Scientist: How does a small protein grip a site that combines an exposed strand edge, a greasy patch and scattered charges? That is the problem posed by this 3-hydroxyacyl-ACP dehydratase of the FabZ family, from Actinomycetes.

Target: MTGFPSSPVEVVERSGVTAVARVRVAADDPVFAGHFPGLPVLPGVAVVEFAHRAAVATAPGPRRLAAIESSRFLRPTFPGTTLTVHLTWDDARCAAVVSDADGVVARIKLRYEEP

Starting minibinder: MSVIEELYELFLFGLFDYSADLKKRRLTLYNKDGEKIFVKEVDKPVDSHLDLIEQAFEILEENPELAEKIVEEAEKEVKKR

Computed backbone of the complex, before any changes:
């Protein structure tokens, strides 16, 4: 993958151990380079990267990713899609449910450590 | 496009589920039934989960028999639906 996804992640809600973030996946995001001419698809690993960035943005302090404990991909994501990331923190773990307008795209479980 | 490049694209497209332990430098791929289809620990330090994935796929480029087994699993996933 020649480029990391560059679309910005915006935190739109926080409440206790939960948070919501949003990403509008720009059609010109460098992550789409070479993935597939004529039918660009957001790589599943980029969805995980967006979830990770959302988790860090909603953490109470600095966090370093120790593991992706699971990532499950249900549907592809295309350019111009707005993704909503629902986050639930449980100590060092953060569960992310990533959705678009049509439903759940991915379910991701992340584990962190202190820097 | 080589077999390995095709697998990498299919993996990036979300055909397989995965876990990635950055402390153990271990990548695990799962089919959609939750069965492990590939487990690899890499020897070099990793800075991110993407780095881990890229290193694991470099090893597949050097081991075509492993790559062929993963292609067979990919074909089963596509056919399953």

Colleague: It must satisfy backbone hydrogen bonds while fitting side chains to the surface. All structures and binding outcomes here are computer predictions, not measurements.

Scientist: The start is our working design, and changes are always to the binder. Take F to L at position 11, D to F at 21 and K to L at 32. The originals contact target V45, R111 and the F73 backbone, respectively. Is predicted binding more or less avid?

Colleague: Far less, with no reliable placement. Removing a salt bridge and a hydrogen bond together may contribute.

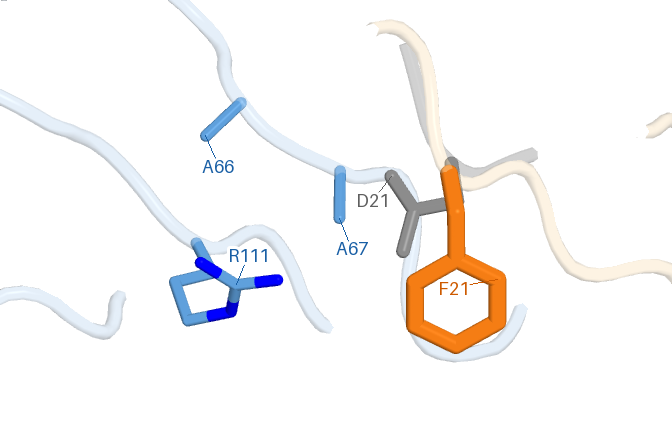
D to F at position 21 near target A66, A67 and R111, with old side chain gray, new orange and target blue. Dashes in these pictures mark polar contacts in a single prediction; a bond that most other predictions lack is treated as absent in the text.

Scientist: Y to Q at position 8, D to E at 17, S to D at 19? Y8 grazes target M1, D17 meets S71, R72 and F73, and S19 meets E69. Predicted gain, loss or wash?

Colleague: Loss. Binder E17 lacks the hydrogen bond to F73's backbone, and D19 puts an acid against target E69, which may repel it.

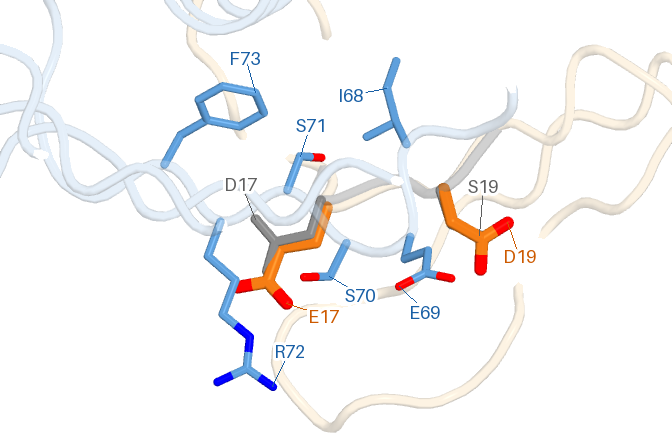
D to E at position 17 and S to D at 19, along target I68 to F73.

Scientist: Y to W at position 18, A to D at 20, L to R at 22? These pair with the target backbone at S71, I68 and A66. How does the mutant rank?

Colleague: Far below the working design in predicted binding, without a credible pose. Two charges and a larger ring probably suit this nonpolar stretch poorly.

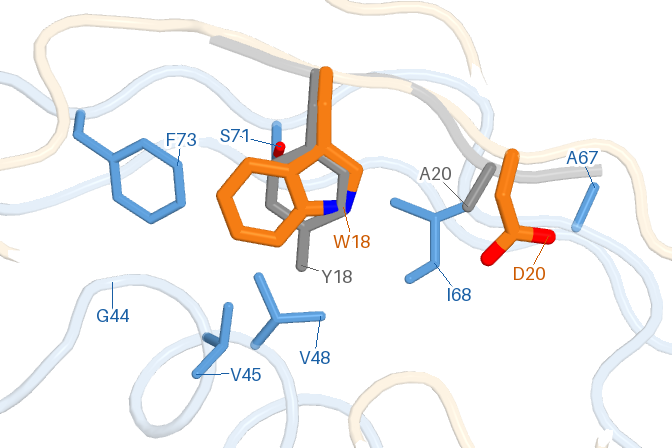
Y to W at position 18 and A to D at 20, near target V45, I68 and F73.

Scientist: A to I at position 20 alone, where alanine packs and hydrogen-bonds with target I68. Less or more avid?

Colleague: More, by prediction, so this becomes the working design. Both contacts persist, although binder D21 loses its salt bridge to R111. Isoleucine favors strands and probably covers I68 better.

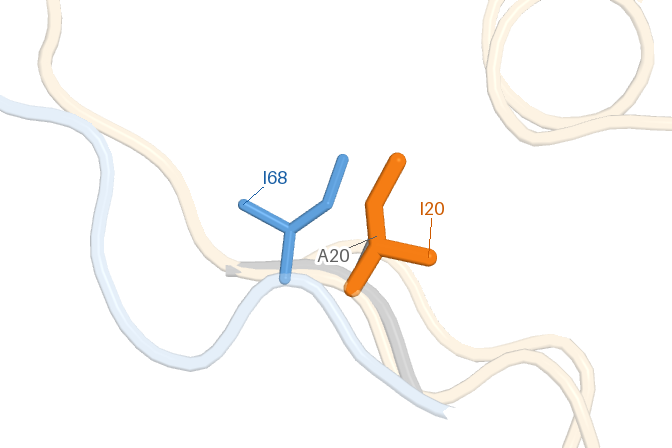
A to I at position 20, beside target I68.

Scientist: H to Q at position 49? The histidine touches target V48, L65 and I68 and hydrogen-bonds to E49. Gain or loss?

Colleague: A predicted loss. Glutamine keeps I68 and bonds to the target's V45 backbone instead, apparently a poor substitute for the ring's packing and its bond to E49.

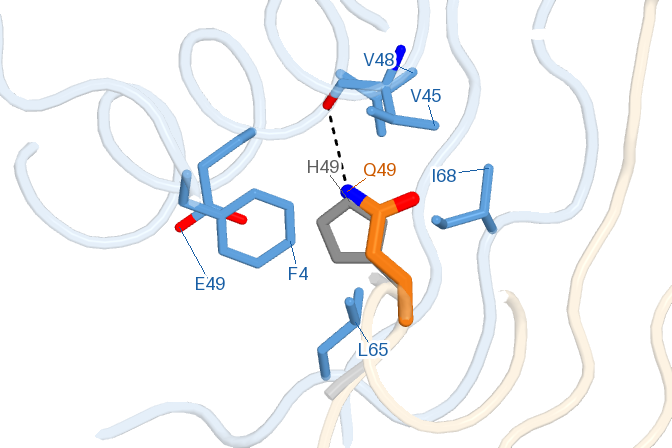
H to Q at position 49, near target V48, E49, L65 and I68.

Scientist: Y to V at position 18, S to I at 19, H to I at 49? Y18 touches target V45, I68, S71 and F73, S19 touches E69, and H49 bonds to E49. Where does this rank?

Colleague: Far lower, with no dependable pose predicted. Removing two rings may hollow out the interface.

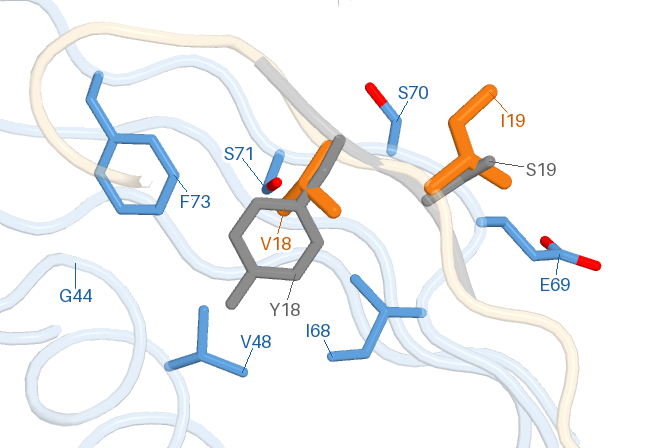
Y to V at position 18 and S to I at 19, near target I68, E69 and F73.

Scientist: E to R at position 9, F to L at 11, L to N at 12? They rest on target F36, V45 and P43, and L12 bonds to G44's backbone. Stronger or weaker?

Colleague: Weaker, as modelled. Binder R9 keeps F36 and N12 touches F36 and P43, but the G44 bond and position 11's packing vanish, plausibly loosening the first helix.

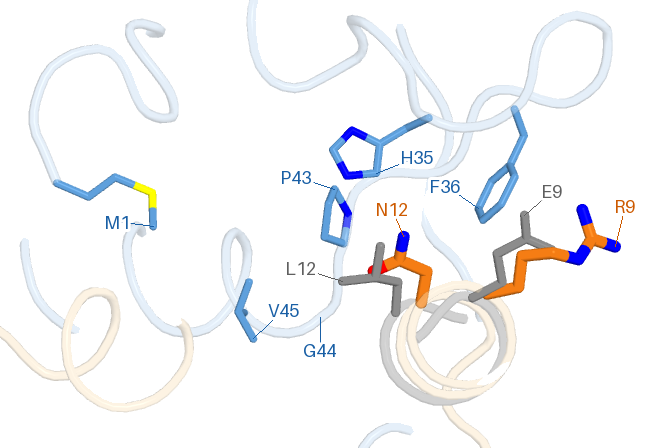
L to N at position 12 and E to R at 9, near target F36, P43 and G44.

Scientist: Quick check on V to S at position 39, which has no lasting target contact: gain, loss or wash?

Colleague: A predicted wash, so we keep valine. Serine also stays clear of the target.

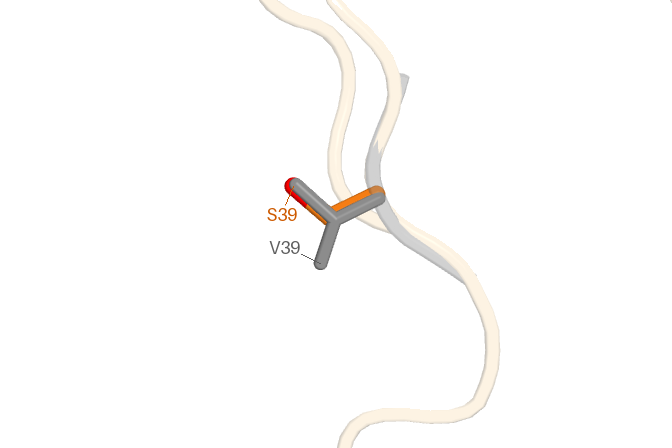
V to S at position 39, with no target residue close enough to draw.

Scientist: F to N at position 13, E to K at 35, R to Q at 81? Only F13 contacts the target, at L39 and V41. Above or below?

Colleague: Above in predicted binding, and all three carry forward. Binder N13 just brushes H35, F36 and V41, the other two stay clear, and L12 picks up V45. The helix may settle better, but no single change can be credited.

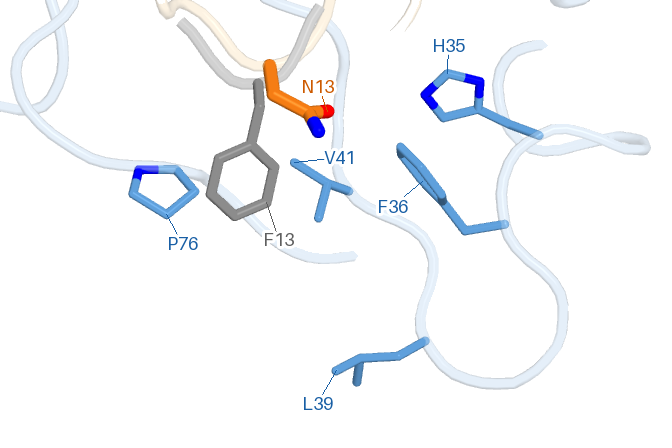
F to N at position 13, near target H35, F36, L39 and V41.

Scientist: F to W at position 11, F to L at 16, K to I at 32? F11 lies on target V45, F16 grazes F73, and K32 bonds to F73's backbone. Less or more avid?

Colleague: Predicted far less. Binder W11 keeps V45 and L16 still grazes F73, but isoleucine's side chain cannot hydrogen-bond, and Y18 leaves I68. Any of the three could be responsible.

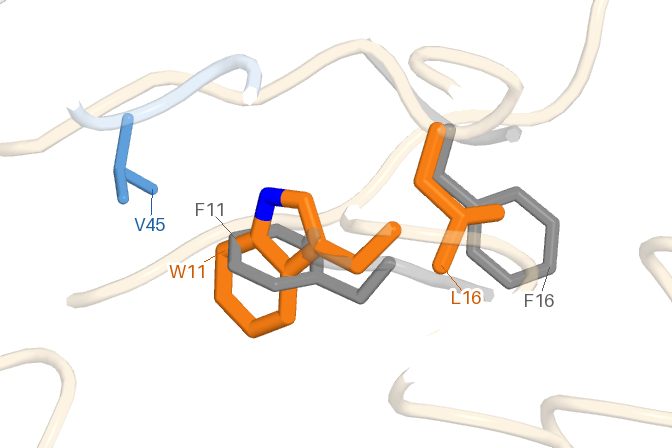
F to W at position 11 and F to L at 16, with target V45.

Scientist: Y to V at position 8, L to T at 12, S to Y at 19? Y8 skims target M1, L12 meets H35, P43, G44 and V45, and S19 meets E69. Gain or loss?

Colleague: A large predicted loss. Binder Y19 adds I68, but T12 retains only P43, and F11 leaves V45. Threonine may be too short and polar here.

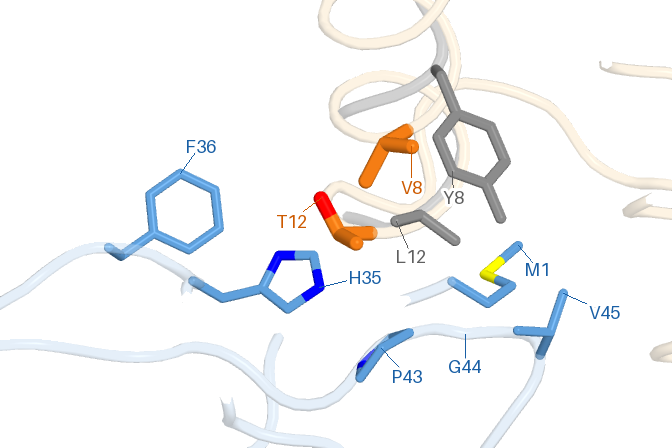
L to T at position 12 and Y to V at 8, near target M1, H35 and P43.

Scientist: L to F at position 12, I to R at 20, L to F at 22? They sit against target P43, I68 and L65, among others. How does that rank?

Colleague: Far lower, and the prediction finds no convincing arrangement. Arginine against nonpolar I68 is suspect, though either ring might crowd the site.

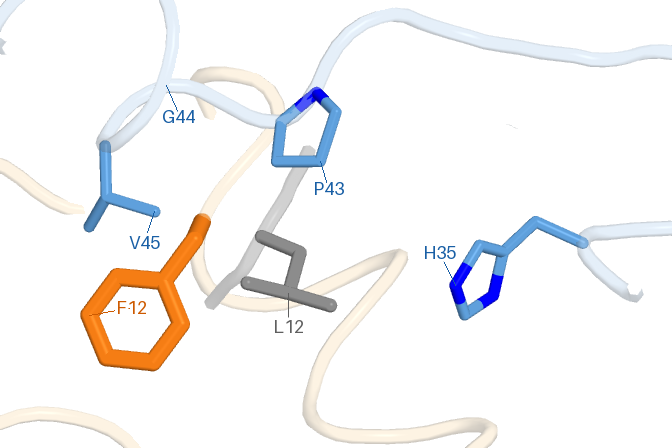
L to F at position 12, near target H35, P43, G44 and V45.

Scientist: I to V at position 20, L to W at 22, L to W at 50? I20 contacts target I68, L22 contacts L65 and A66, and L50 contacts F4, V45 and E49. Tighter or looser?

Colleague: Much looser, computationally. Strand pairing survives and binder W50 adds T2, P5 and A46, yet H49 loses its bond to target E49. The extra bulk may displace its neighbors.

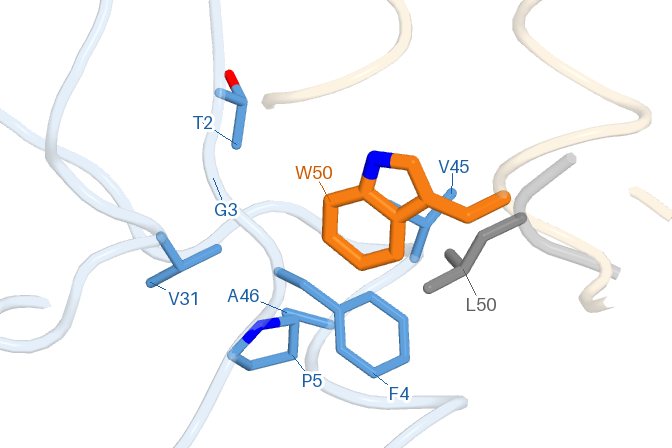
L to W at position 50, near target T2, F4, P5, V45 and A46.

Scientist: I to A at position 20, against target I68. Gain, loss or wash?

Colleague: A predicted loss. The backbone bond and I68 contact remain, again suggesting that the larger side chain fills the space better.

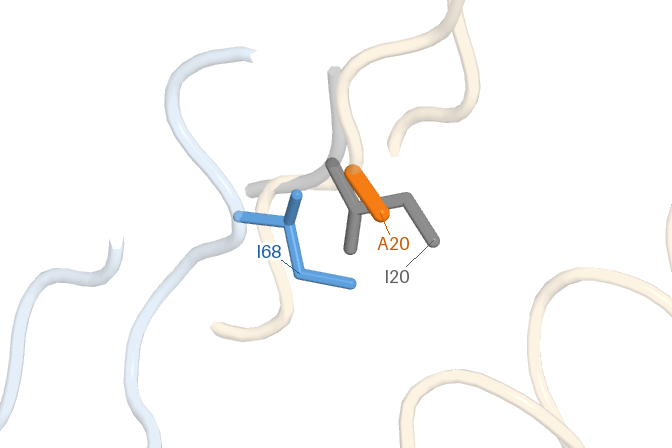
I to A at position 20, beside target I68.

Scientist: F to L at position 16 alone, where the ring only grazes target F73. How does it rank?

Colleague: Far below, by prediction. Leucine makes no lasting contact, the binder shifts, and its F11 and L12 lose V45, with the G44 bond gone too. F16 may brace the binder itself, and this change could explain the earlier triple containing it.

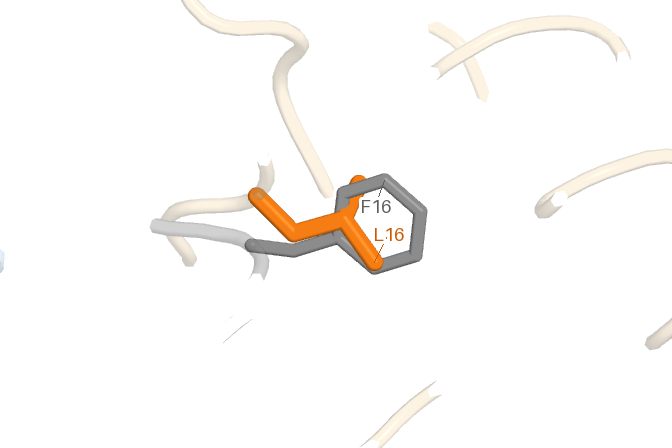
F to L at position 16, with no target residue close enough to draw.

Scientist: H to Q at position 49 in this working design, where histidine still meets target V48, E49, L65 and I68. Less or more avid?

Colleague: Again predicted less. Glutamine reaches V45's backbone, V48 and I68, but once more gives up E49 and L65, the likely cost.

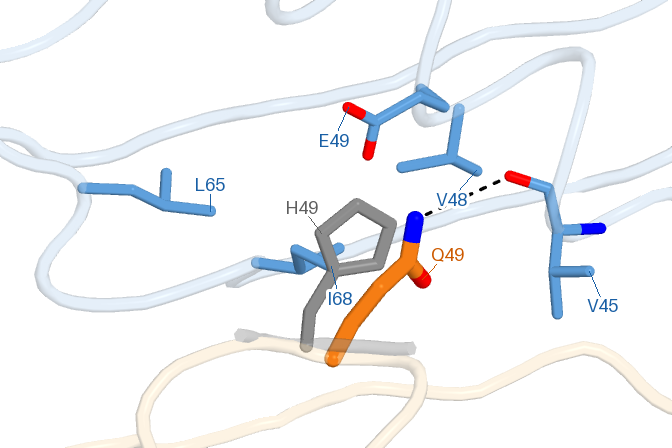
H to Q at position 49, near target V45, V48, E49 and L65.

Scientist: I to E at position 59, which makes no persistent target contact. Gain or loss?

Colleague: A predicted loss. Glutamate makes none either, while binder Y18 trades I68 for V48. The contacts offer no clear explanation; perhaps the charge unsettles the fold.

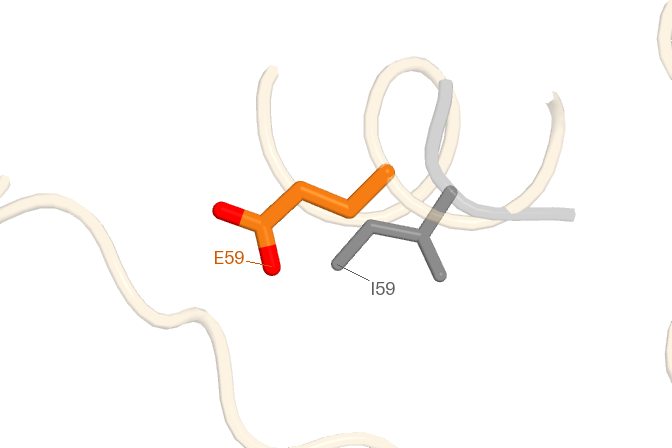
I to E at position 59, with no target residue close enough to draw.

Scientist: F to L at position 16, D to G at 17, Y to D at 18? All border target F73, and D17 and Y18 also meet S71. Above or below?

Colleague: Far below, with no trustworthy pose predicted. Leucine 16 was already costly alone, and flexible glycine and a lost ring could weaken the strand further.

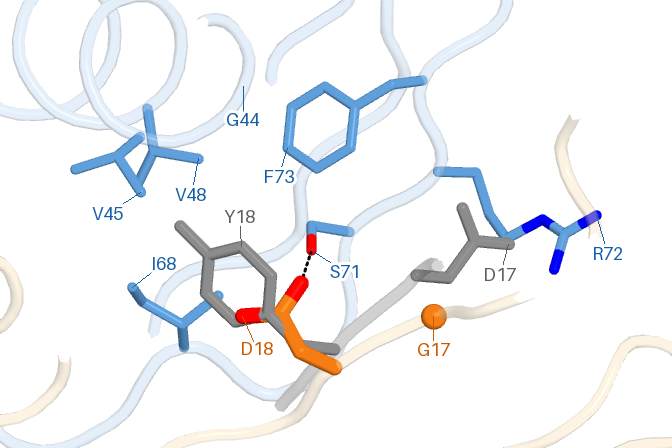
Y to D at position 18 and D to G at 17, near target V45, S71, R72 and F73.

Scientist: Which design is best overall?

Colleague: The one carrying I20, N13, K35 and Q81. Its predicted binding far exceeds the start's, with a confidently modelled interface.

Final sequence: MSVIEELYELFLNGLFDYSIDLKKRRLTLYNKDGKKIFVKEVDKPVDSHLDLIEQAFEILEENPELAEKIVEEAEKEVKKQ

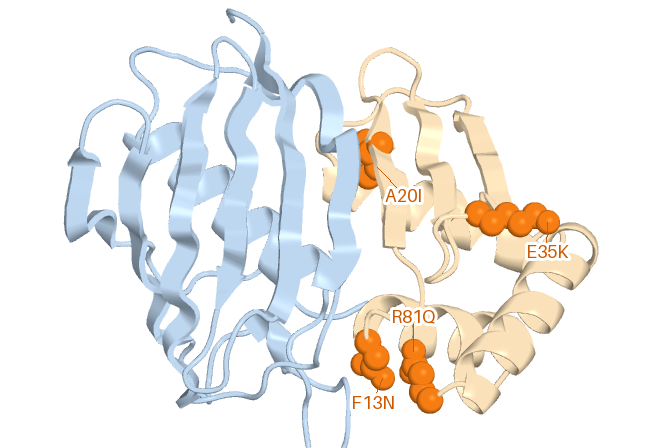
The final complex, target pale blue and binder pale orange, with changed side chains as orange spheres.

Scientist: So what does this target want?

Colleague: The predictions favor binder positions 18, 20 and 22 pairing with target S71, I68 and A66, with branched, nonpolar isoleucine at 20. They favor histidine at 49 for target E49, and phenylalanine at 16 despite its slight contact.

On evidence from combined changes only, they favor the binder's aromatic Y18 and F11, leucines at 12, 22 and 50 for the greasy surface, and D17 and K32 for target F73's backbone. Avoid charges facing I68, oversized rings at 22 and 50, and assuming that a residue away from the target, like binder I59, is free to change.